# Nanobody designs against an ABM domain-containing protein from Actinomycetes

Target sequence: MSAEASKGEVVVVTRFKVDPANIEELKAKHDSLVSALRPVASGPREAELGRVDDQTWAVVWRWDTAEQLRTAQQNAQSIPEVAAAFALISDVSGEAVEVAQRV

Starting nanobody, numbered sequentially like the target: QVQLQESGGGLVQAGESLRLSCAASGGTSSLGVMGWFRQAPGKEREFVASILLSNGSTYAMDFVKGRFTISRDNSKNTLYLQMNSLKPEDTAVYYCAALRFGASRRRDFLTQYWGQGTQVTVSS

Computed backbone of the complex, before any changes:
Amino acid sequence: MSAEASKGEVVVVTRFKVDPANIEELKAKHDSLVSALRPVASGPREAELGRVDDQTWAVVWRWDTAEQLRTAQQNAQSIPEVAAAFALISDVSGEAVEVAQRV
Amino acid sequence: QVQLQESGGGLVQAGESLRLSCAASGGTSSLGVMGWFRQAPGKEREFVASILLSNGSTYAMDFVKGRFTISRDNSKNTLYLQMNSLKPEDTAVYYCAALRFGASRRRDFLTQYWGQGTQVTVSS
Repeated sequence: MSAEASKGEVVVVTRFKVDPANIEELKAKHDSLVSALRPVASGPREAELGRVDDQTWAVVWRWDTAEQLRTAQQNAQSIPEVAAAFALISDVSGEAVEVAQRV
Repeated sequence: QVQLQESGGGLVQAGESLRLSCAASGGTSSLGVMGWFRQAPGKEREFVASILLSNGSTYAMDFVKGRFTISRDNSKNTLYLQMNSLKPEDTAVYYCAALRFGASRRRDFLTQYWGQGTQVTVSS
């Protein structure tokens, strides 16, 4: 039901710097990381990688529930794809945003 | 909050070894991954190696395999980089970095921390 769609939904927005020469590798590592997380955390439901400027990029990951996100965090510390992504990016900051409305 | 302090850098001759340490303090139980980066004069910072803190799994660049080993001491919250067979090309400032997974705070959900760096100089 549409009324329950935003209950517990969380969006994680993560910003970081990346060397422009490494963008294709970043795309590949992002795909691999999401693929590694989905079996263990049942998410993210959607994952987008976008450009803010030449050196600053962001990922937007949508989670159906906060519990799925917590499961992903707990498992991320043992997933090799996390270490591979860590190698490519710097100045990382991420925020979890509780969804209040979707139109 | 999380603080990282590198030590162990210095001037060494080519072929010698050096061990770098990175002491982590300030809320270290939520760190998920730690690693080493380096920056040579006039070059971009580059990744060297990392370790997942929950299971000790490591990831390293090909140029360091066989020469450098990343490890940790769980009881002391200390990360190490053992550097063997050093070459002049390894001359750089070496930085410790960590990624913190915040579980309960929206603004600090994911945060990367950096140390101040330690200089390694390898003379021929």

All structures and outcomes below were computed, and none was tested experimentally.

## 1. L52F

L52F was strongly disfavored by the calculation, and the starting design remained the template. In binder CDR2, L52 had packed against target Q77, S78, I79 and A83, whereas phenylalanine reached only Q77 and V82. Binder S54 and N55 also lost their contacts with target S78, and binder Y59 left target A84. The larger ring apparently fitted poorly among these neighbors and disturbed the rest of the loop.

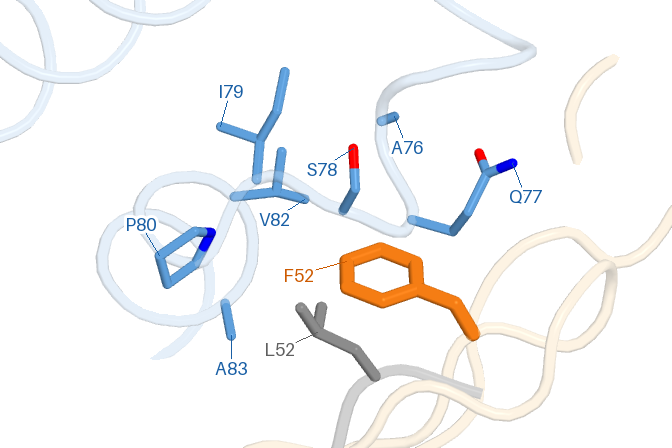
L52F beside target Q77, S78, I79, V82 and A83, with the old side chain in gray, the new one in orange and target residues in blue. Only one of the repeated predictions is pictured each time, with dashes for its possible hydrogen bonds; a bond that most other predictions lack is treated as absent in the text.

## 2. G102S

G102S left the score essentially unchanged and was not adopted. The backbone of G102, in CDR3, had formed a hydrogen bond with target Q73. Serine only grazed that residue, and binder F101 lost its packing against target Q77. Neither contact appeared essential.

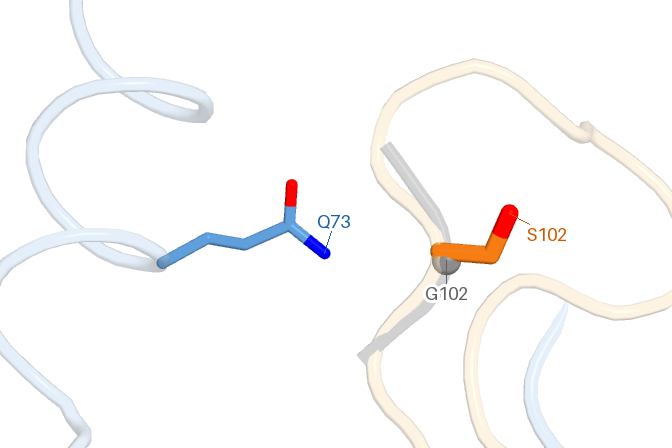
G102S near target Q73.

## 3. S54R

S54R was predicted to improve binding and became the template. In CDR2, S54 had hydrogen-bonded to the backbone of target Q77 and S78. Arginine gave up the S78 bond but still bonded to and packed against Q77, while binder S50 gained a hydrogen bond to the backbone of target A83. A long hydrogen-bond donor may suit this polar target loop, although the benefit could also have come from a small shift of CDR2.

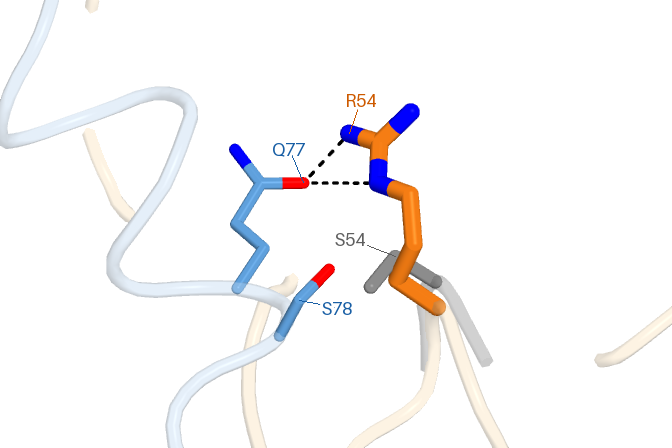
S54R with target Q77 and S78.

## 4. G102D

G102D was computed to be neutral, so the template kept its glycine. Like serine, aspartate lost the backbone hydrogen bond to target Q73. This time the adjacent binder F101 bonded to Q73 through its own backbone and packed against it, and binder R106 gained contact with target E98. These adjustments may have offset the loss.

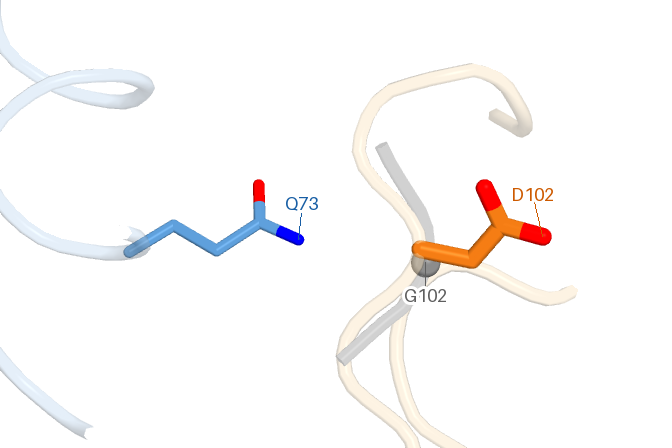
G102D beside target Q73.

## 5. A103T

The modelled interface neither improved nor deteriorated with A103T, which was set aside. Both alanine and threonine at this CDR3 position made only marginal contact with target Q73. The added hydroxyl and methyl groups evidently found no useful partner.

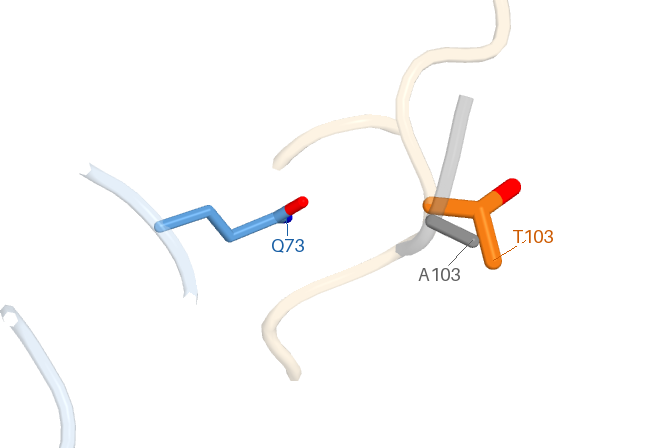
A103T near target Q73.

## 6. Y59S/F109H

Y59S/F109H was inferior by the score and was dropped. In CDR2, Y59 had covered A83, A84 and A87 on a target helix, a small nonpolar surface that serine scarcely reached. In CDR3, F109 had packed among target V12, L69, Q73, E95 and A96. Histidine lost the A96 contact but added a hydrogen bond to Q73 and kept the backbone bond with target G94.

Elsewhere, binder S50 lost its bond to target A83, while binder R54 gained contacts with target Q77 and S78. Both changes reduced nonpolar coverage, a plausible cause of the decline, but their effects could not be separated.

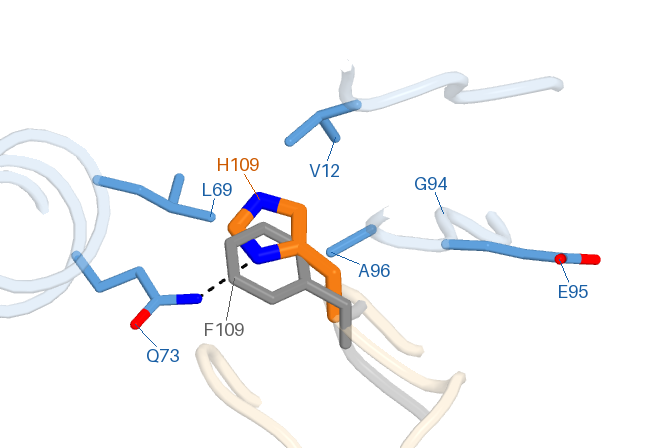
F109H among target V12, L69, Q73, G94, E95 and A96.

## 7. G102N/Q112W

G102N/Q112W was predicted to impair binding severely and was discarded. No reliable binding mode was obtained, so the new contacts were unknown. In the template, Q112 of CDR3 packed against target S90 and V92 and hydrogen-bonded to the backbone of target D91 and V92. Tryptophan is much bulkier and cannot reproduce the bonding of a glutamine amide. Because binder position 102 had tolerated serine and aspartate, Q112W was the likelier cause, although it was not examined alone.

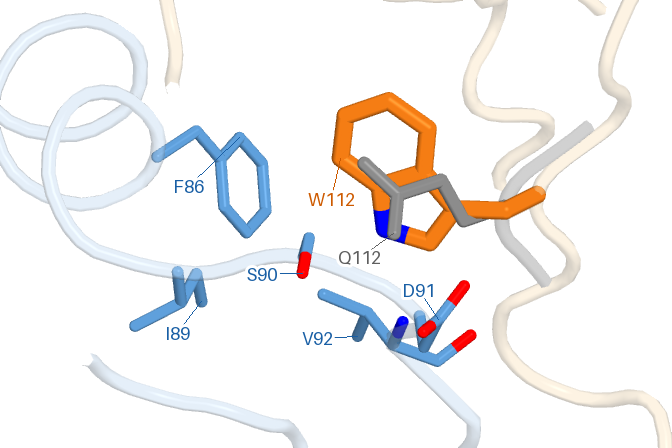
Q112W with target F86, S90, D91 and V92.

## 8. G35D

G35D was computed to be highly unfavorable and was not kept. G35, in CDR1, lay just within reach of target F86, whose ring was surrounded by binder V33, F37, S50 and L99. The variant could not be placed on the target with confidence. Aspartate probably brought both bulk and a poorly solvated charge into a largely nonpolar space.

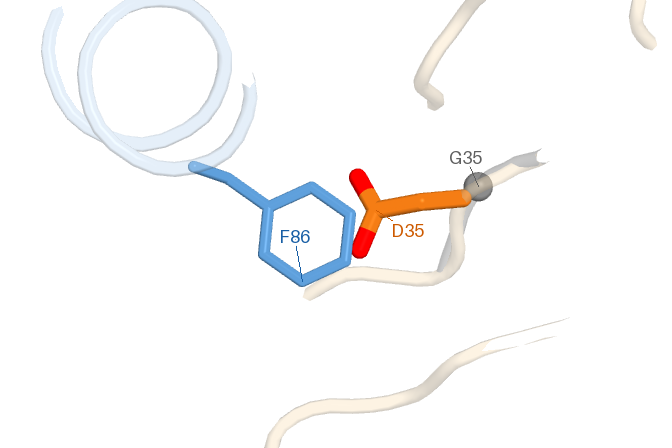
G35D near target F86, with the variant laid onto the template's pose.

## 9. V33I/F109L

V33I/F109L was about level with the template by the score and did not replace it. In CDR1, isoleucine kept the valine's contact with target F86 and also reached A83. In CDR3, leucine retained target V12, E95 and the G94 backbone bond but lost L69, Q73 and A96. Binder F47 gained target F86, whereas binder S50 and L52 lost contacts with A83. A smaller nonpolar residue was thus tolerated at binder position 109 in this pairing, possibly because gains and losses cancelled.

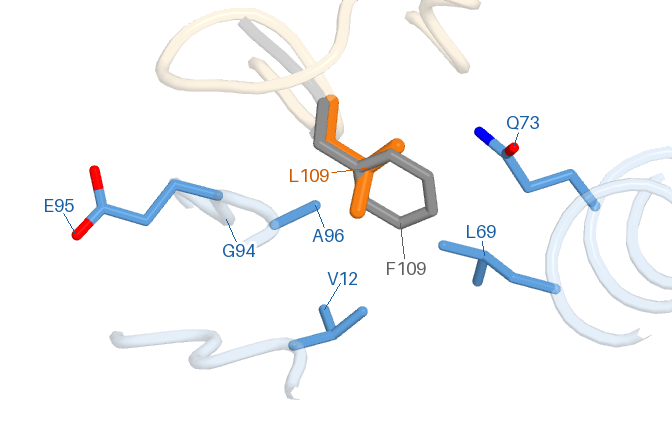
F109L among target V12, L69, Q73, G94, E95 and A96.

## 10. L99R/F109Y

The calculation heavily disfavored L99R/F109Y, and both changes were abandoned. The complex had no dependable predicted arrangement. In CDR3, L99 had bridged the hydrophobic target residues F86 and V92, where a charged arginine would be hard to accommodate. Tyrosine added a hydroxyl to the ring that had packed against target V12 and L69. Either change, or both, could have been responsible.

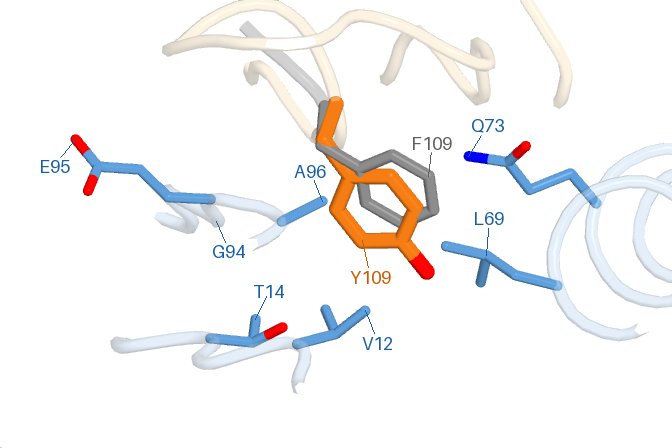
F109Y with target V12, T14, L69, Q73 and G94.

## 11. L31I/G32I

The modelled interface improved with L31I/G32I, and both changes joined S54R in the template. These CDR1 positions had previously only brushed target Q77. Now the backbone of I31 hydrogen-bonded to Q77, and I32 packed against target A76 and Q77. Binder V33 also reached target A83, binder F101 exchanged Q77 for Q73, and binder L110 lost target T14. The branched side chains may have filled unused space and steadied CDR1, but neither could be credited individually.

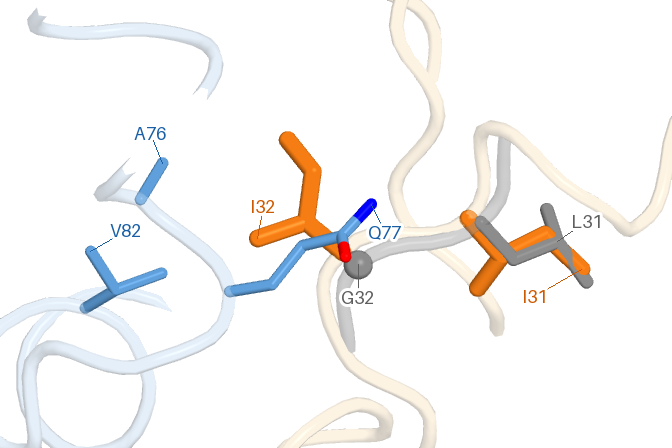
L31I/G32I beside target A76, Q77 and V82.

## 12. F101H/Q112V

F101H/Q112V was far inferior by the score and was not carried forward. Histidine at CDR3 position 101 gained a hydrogen bond to target Q73 but lost the phenylalanine's contact with A76. Valine at binder position 112 packed against target F86 and V92, but the S90 contact and all of the glutamine's hydrogen bonds to D91 and V92 disappeared. As in design 7, a large decline accompanied the replacement of Q112. This suggested that its bonds anchored CDR3, though F101H may have contributed.

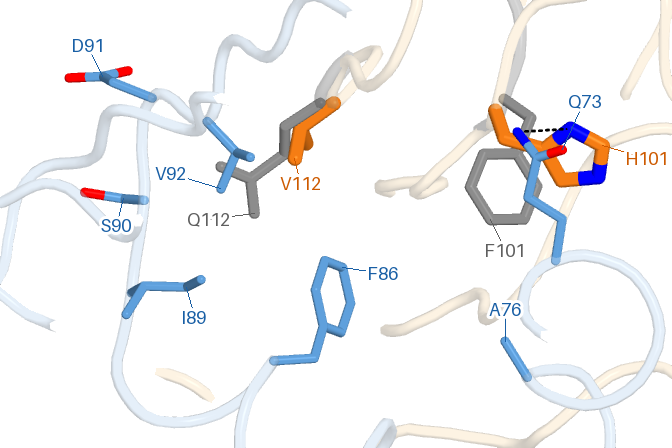
F101H/Q112V with target Q73, A76, F86, D91 and V92.

## 13. F101Y/R107I

F101Y/R107I was computed to be unfavorable, and the template stood. In CDR3, tyrosine still packed against target Q73 but, like histidine, lost A76. Binder position 107 remained peripheral to target G94 and E95, although isoleucine removed a positive charge from the vicinity of that glutamate. Binder S50 also lost its bond to target A83. A more polar ring may suit the A76 surface less well, but the pairing left this uncertain.

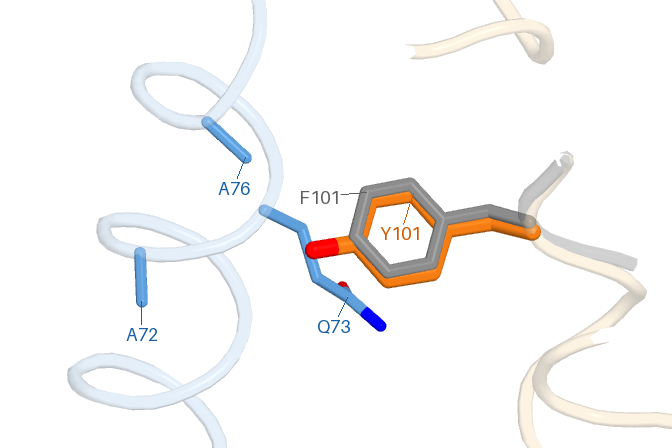
F101Y beside target A72, Q73 and A76.

## 14. R105M

R105M had no appreciable effect on predicted binding and was not adopted. In CDR3, R105 had sat close to the similarly charged target R70. Methionine removed that proximity, packed against target L69 and formed a backbone hydrogen bond with target A96. However, binder I31 lost its bond to target Q77, which may have cancelled the local gains.

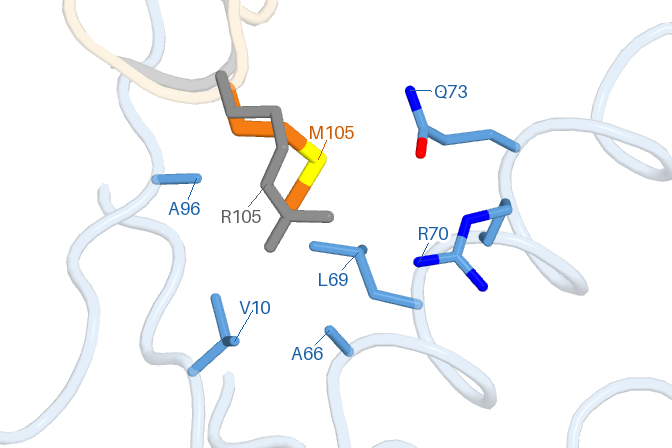
R105M near target L69, R70 and A96.

## 15. R106Y

The calculation was indifferent to R106Y, and arginine was retained. Both residues at this CDR3 position formed a backbone hydrogen bond with A96 in a target strand, an interaction that needs no particular side chain. Tyrosine additionally packed against and hydrogen-bonded to target E98. These contacts brought no clear benefit, perhaps because they replaced a positive charge near that glutamate.

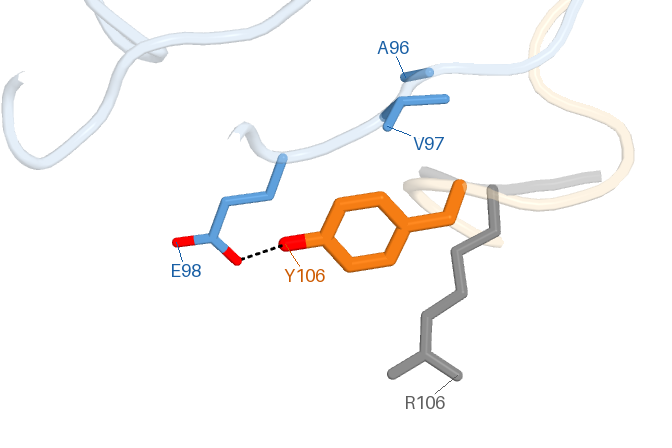
R106Y along target A96, V97 and E98.

## 16. L52F

L52F, now made alongside L31I/G32I/S54R, was favored by the calculation and entered the template. Phenylalanine kept the leucine's contacts with target Q77, I79, V82 and A83, losing only S78. The backbone of binder L53 gained a hydrogen bond to Q77, and framework F37 reached target A87. Against this, binder I31 lost its Q77 bond, I32 and V33 lost target A76 and A83 respectively, and binder E44 approached the similarly charged target D19.

The same change had been strongly disfavored in design 1, where the ring lost I79 and A83. The intervening changes in CDR1 and CDR2 probably allowed it to settle differently.

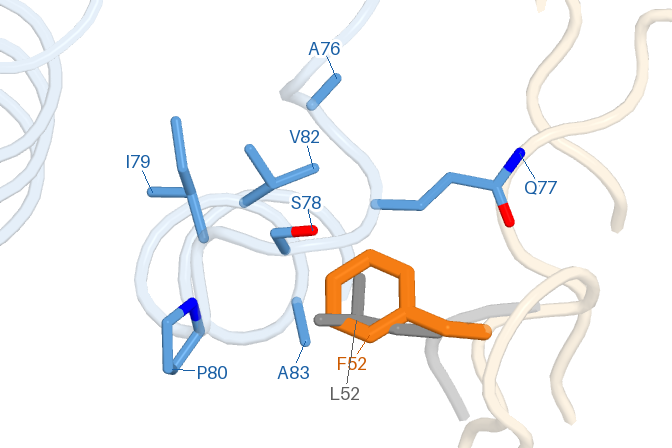
L52F with target Q77, S78, I79, V82 and A83.

## 17. I32H/R106Y

The modelled interface deteriorated sharply with I32H/R106Y, which was discarded. Histidine in CDR1 still packed against target Q77, but the backbones of binder L53 and R54 lost their hydrogen bonds to it. In this template, binder R106 formed a salt bridge with target E98 as well as the A96 backbone bond. Tyrosine lost both, instead packing against target V97 and E98 and hydrogen-bonding to the latter.

R106Y had been neutral in design 15. The decline could therefore have reflected disruption around Q77 by I32H, a greater role for R106 in this template, or both.

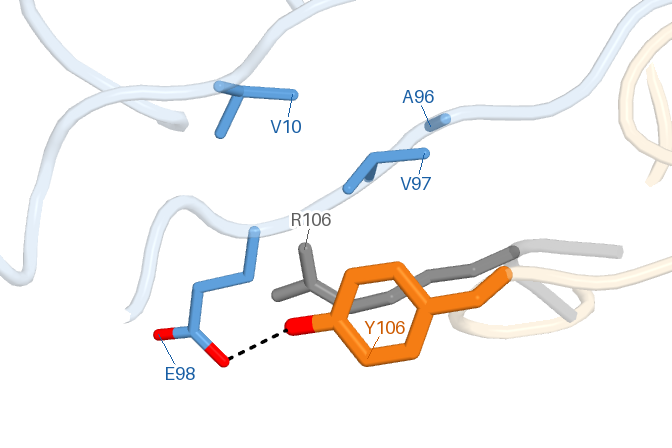
R106Y beside target A96, V97 and E98.

## 18. V33I/L53W

V33I/L53W was superior by the score and became the template. As in design 9, isoleucine extended the CDR1 contact from target F86 to A83. Tryptophan in CDR2 kept the backbone hydrogen bond to target Q77, with no evident packing of its ring on the target. Binder I31 regained its Q77 bond, while binder F37 lost target A87. Fuller helix coverage was a plausible benefit, but neither change was isolated, and the contacts did not explain what tryptophan added.

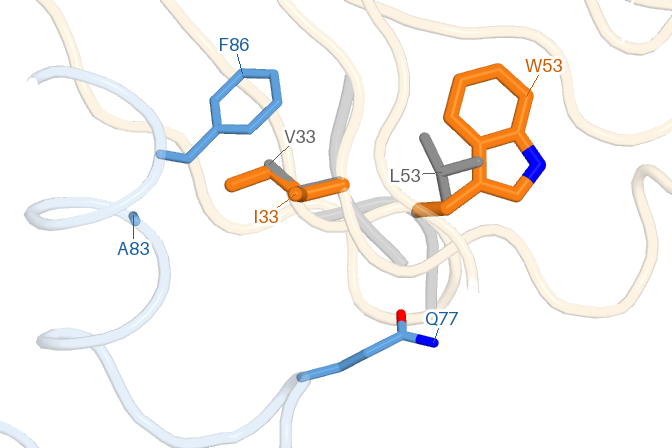
V33I/L53W with target Q77, A83 and F86.

## 19. M34W

M34W was computed to be neither favorable nor unfavorable and was not kept. Both residues at this CDR1 position had only slight contact with target F86, and binder F52 lost its packing against target P80. The side chain probably pointed into the nanobody, where extra bulk offered the interface little.

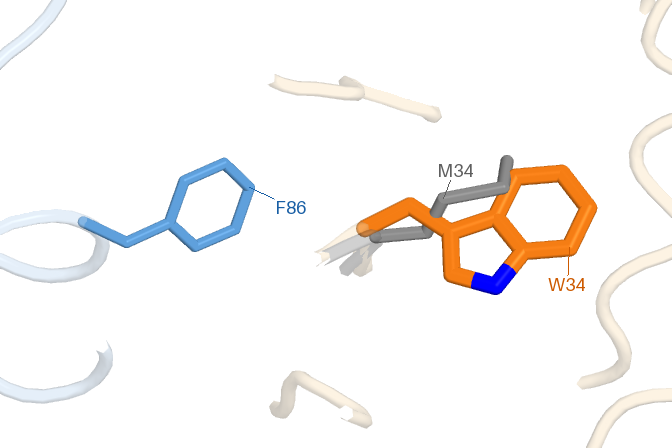
M34W near target F86.

## Final design and target preferences

Design 18 was the best overall. It carried L31I/G32I/V33I/L52F/L53W/S54R, all in CDR1 and CDR2, and was far superior to the starting design by the score, with a confidently predicted interface.

Final sequence: QVQLQESGGGLVQAGESLRLSCAASGGTSSIIIMGWFRQAPGKEREFVASIFWRNGSTYAMDFVKGRFTISRDNSKNTLYLQMNSLKPEDTAVYYCAALRFGASRRRDFLTQYWGQGTQVTVSS

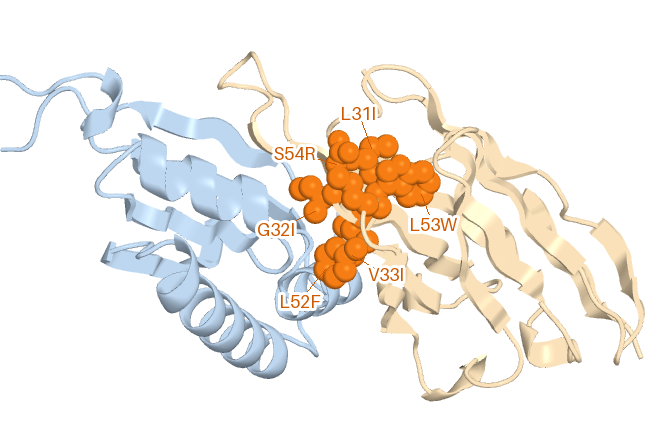
The final complex, with the target in pale blue, the binder in pale orange and side chains that differ from the start as orange spheres.

The predictions favored largely nonpolar coverage of the target helix bearing A83, F86 and A87, supplied by binder I33, F37, F47, Y59 and L99, with a small G35 near F86. Around target Q77, they favored branched residues at binder positions 31 and 32, arginine at 54 and backbone hydrogen bonds from both loops. Phenylalanine at binder position 52 was favored only after that region had changed.

In CDR3, the favored designs kept the backbone bonds from R106, F109 and L110 to target A96 and G94, along with the Q112 amide against target D91 and V92. They also kept nonpolar side chains at binder 101, against target A76, and binder 109, against target V12. Binder positions 102, 103 and 105 tolerated substitution without gain.

The calculations argued against placing a charge near target F86, replacing binder Q112, shrinking Y59 or making the rings at 101 and 109 more polar. Of these, only G35D was examined alone, so the other cautions rested on paired changes.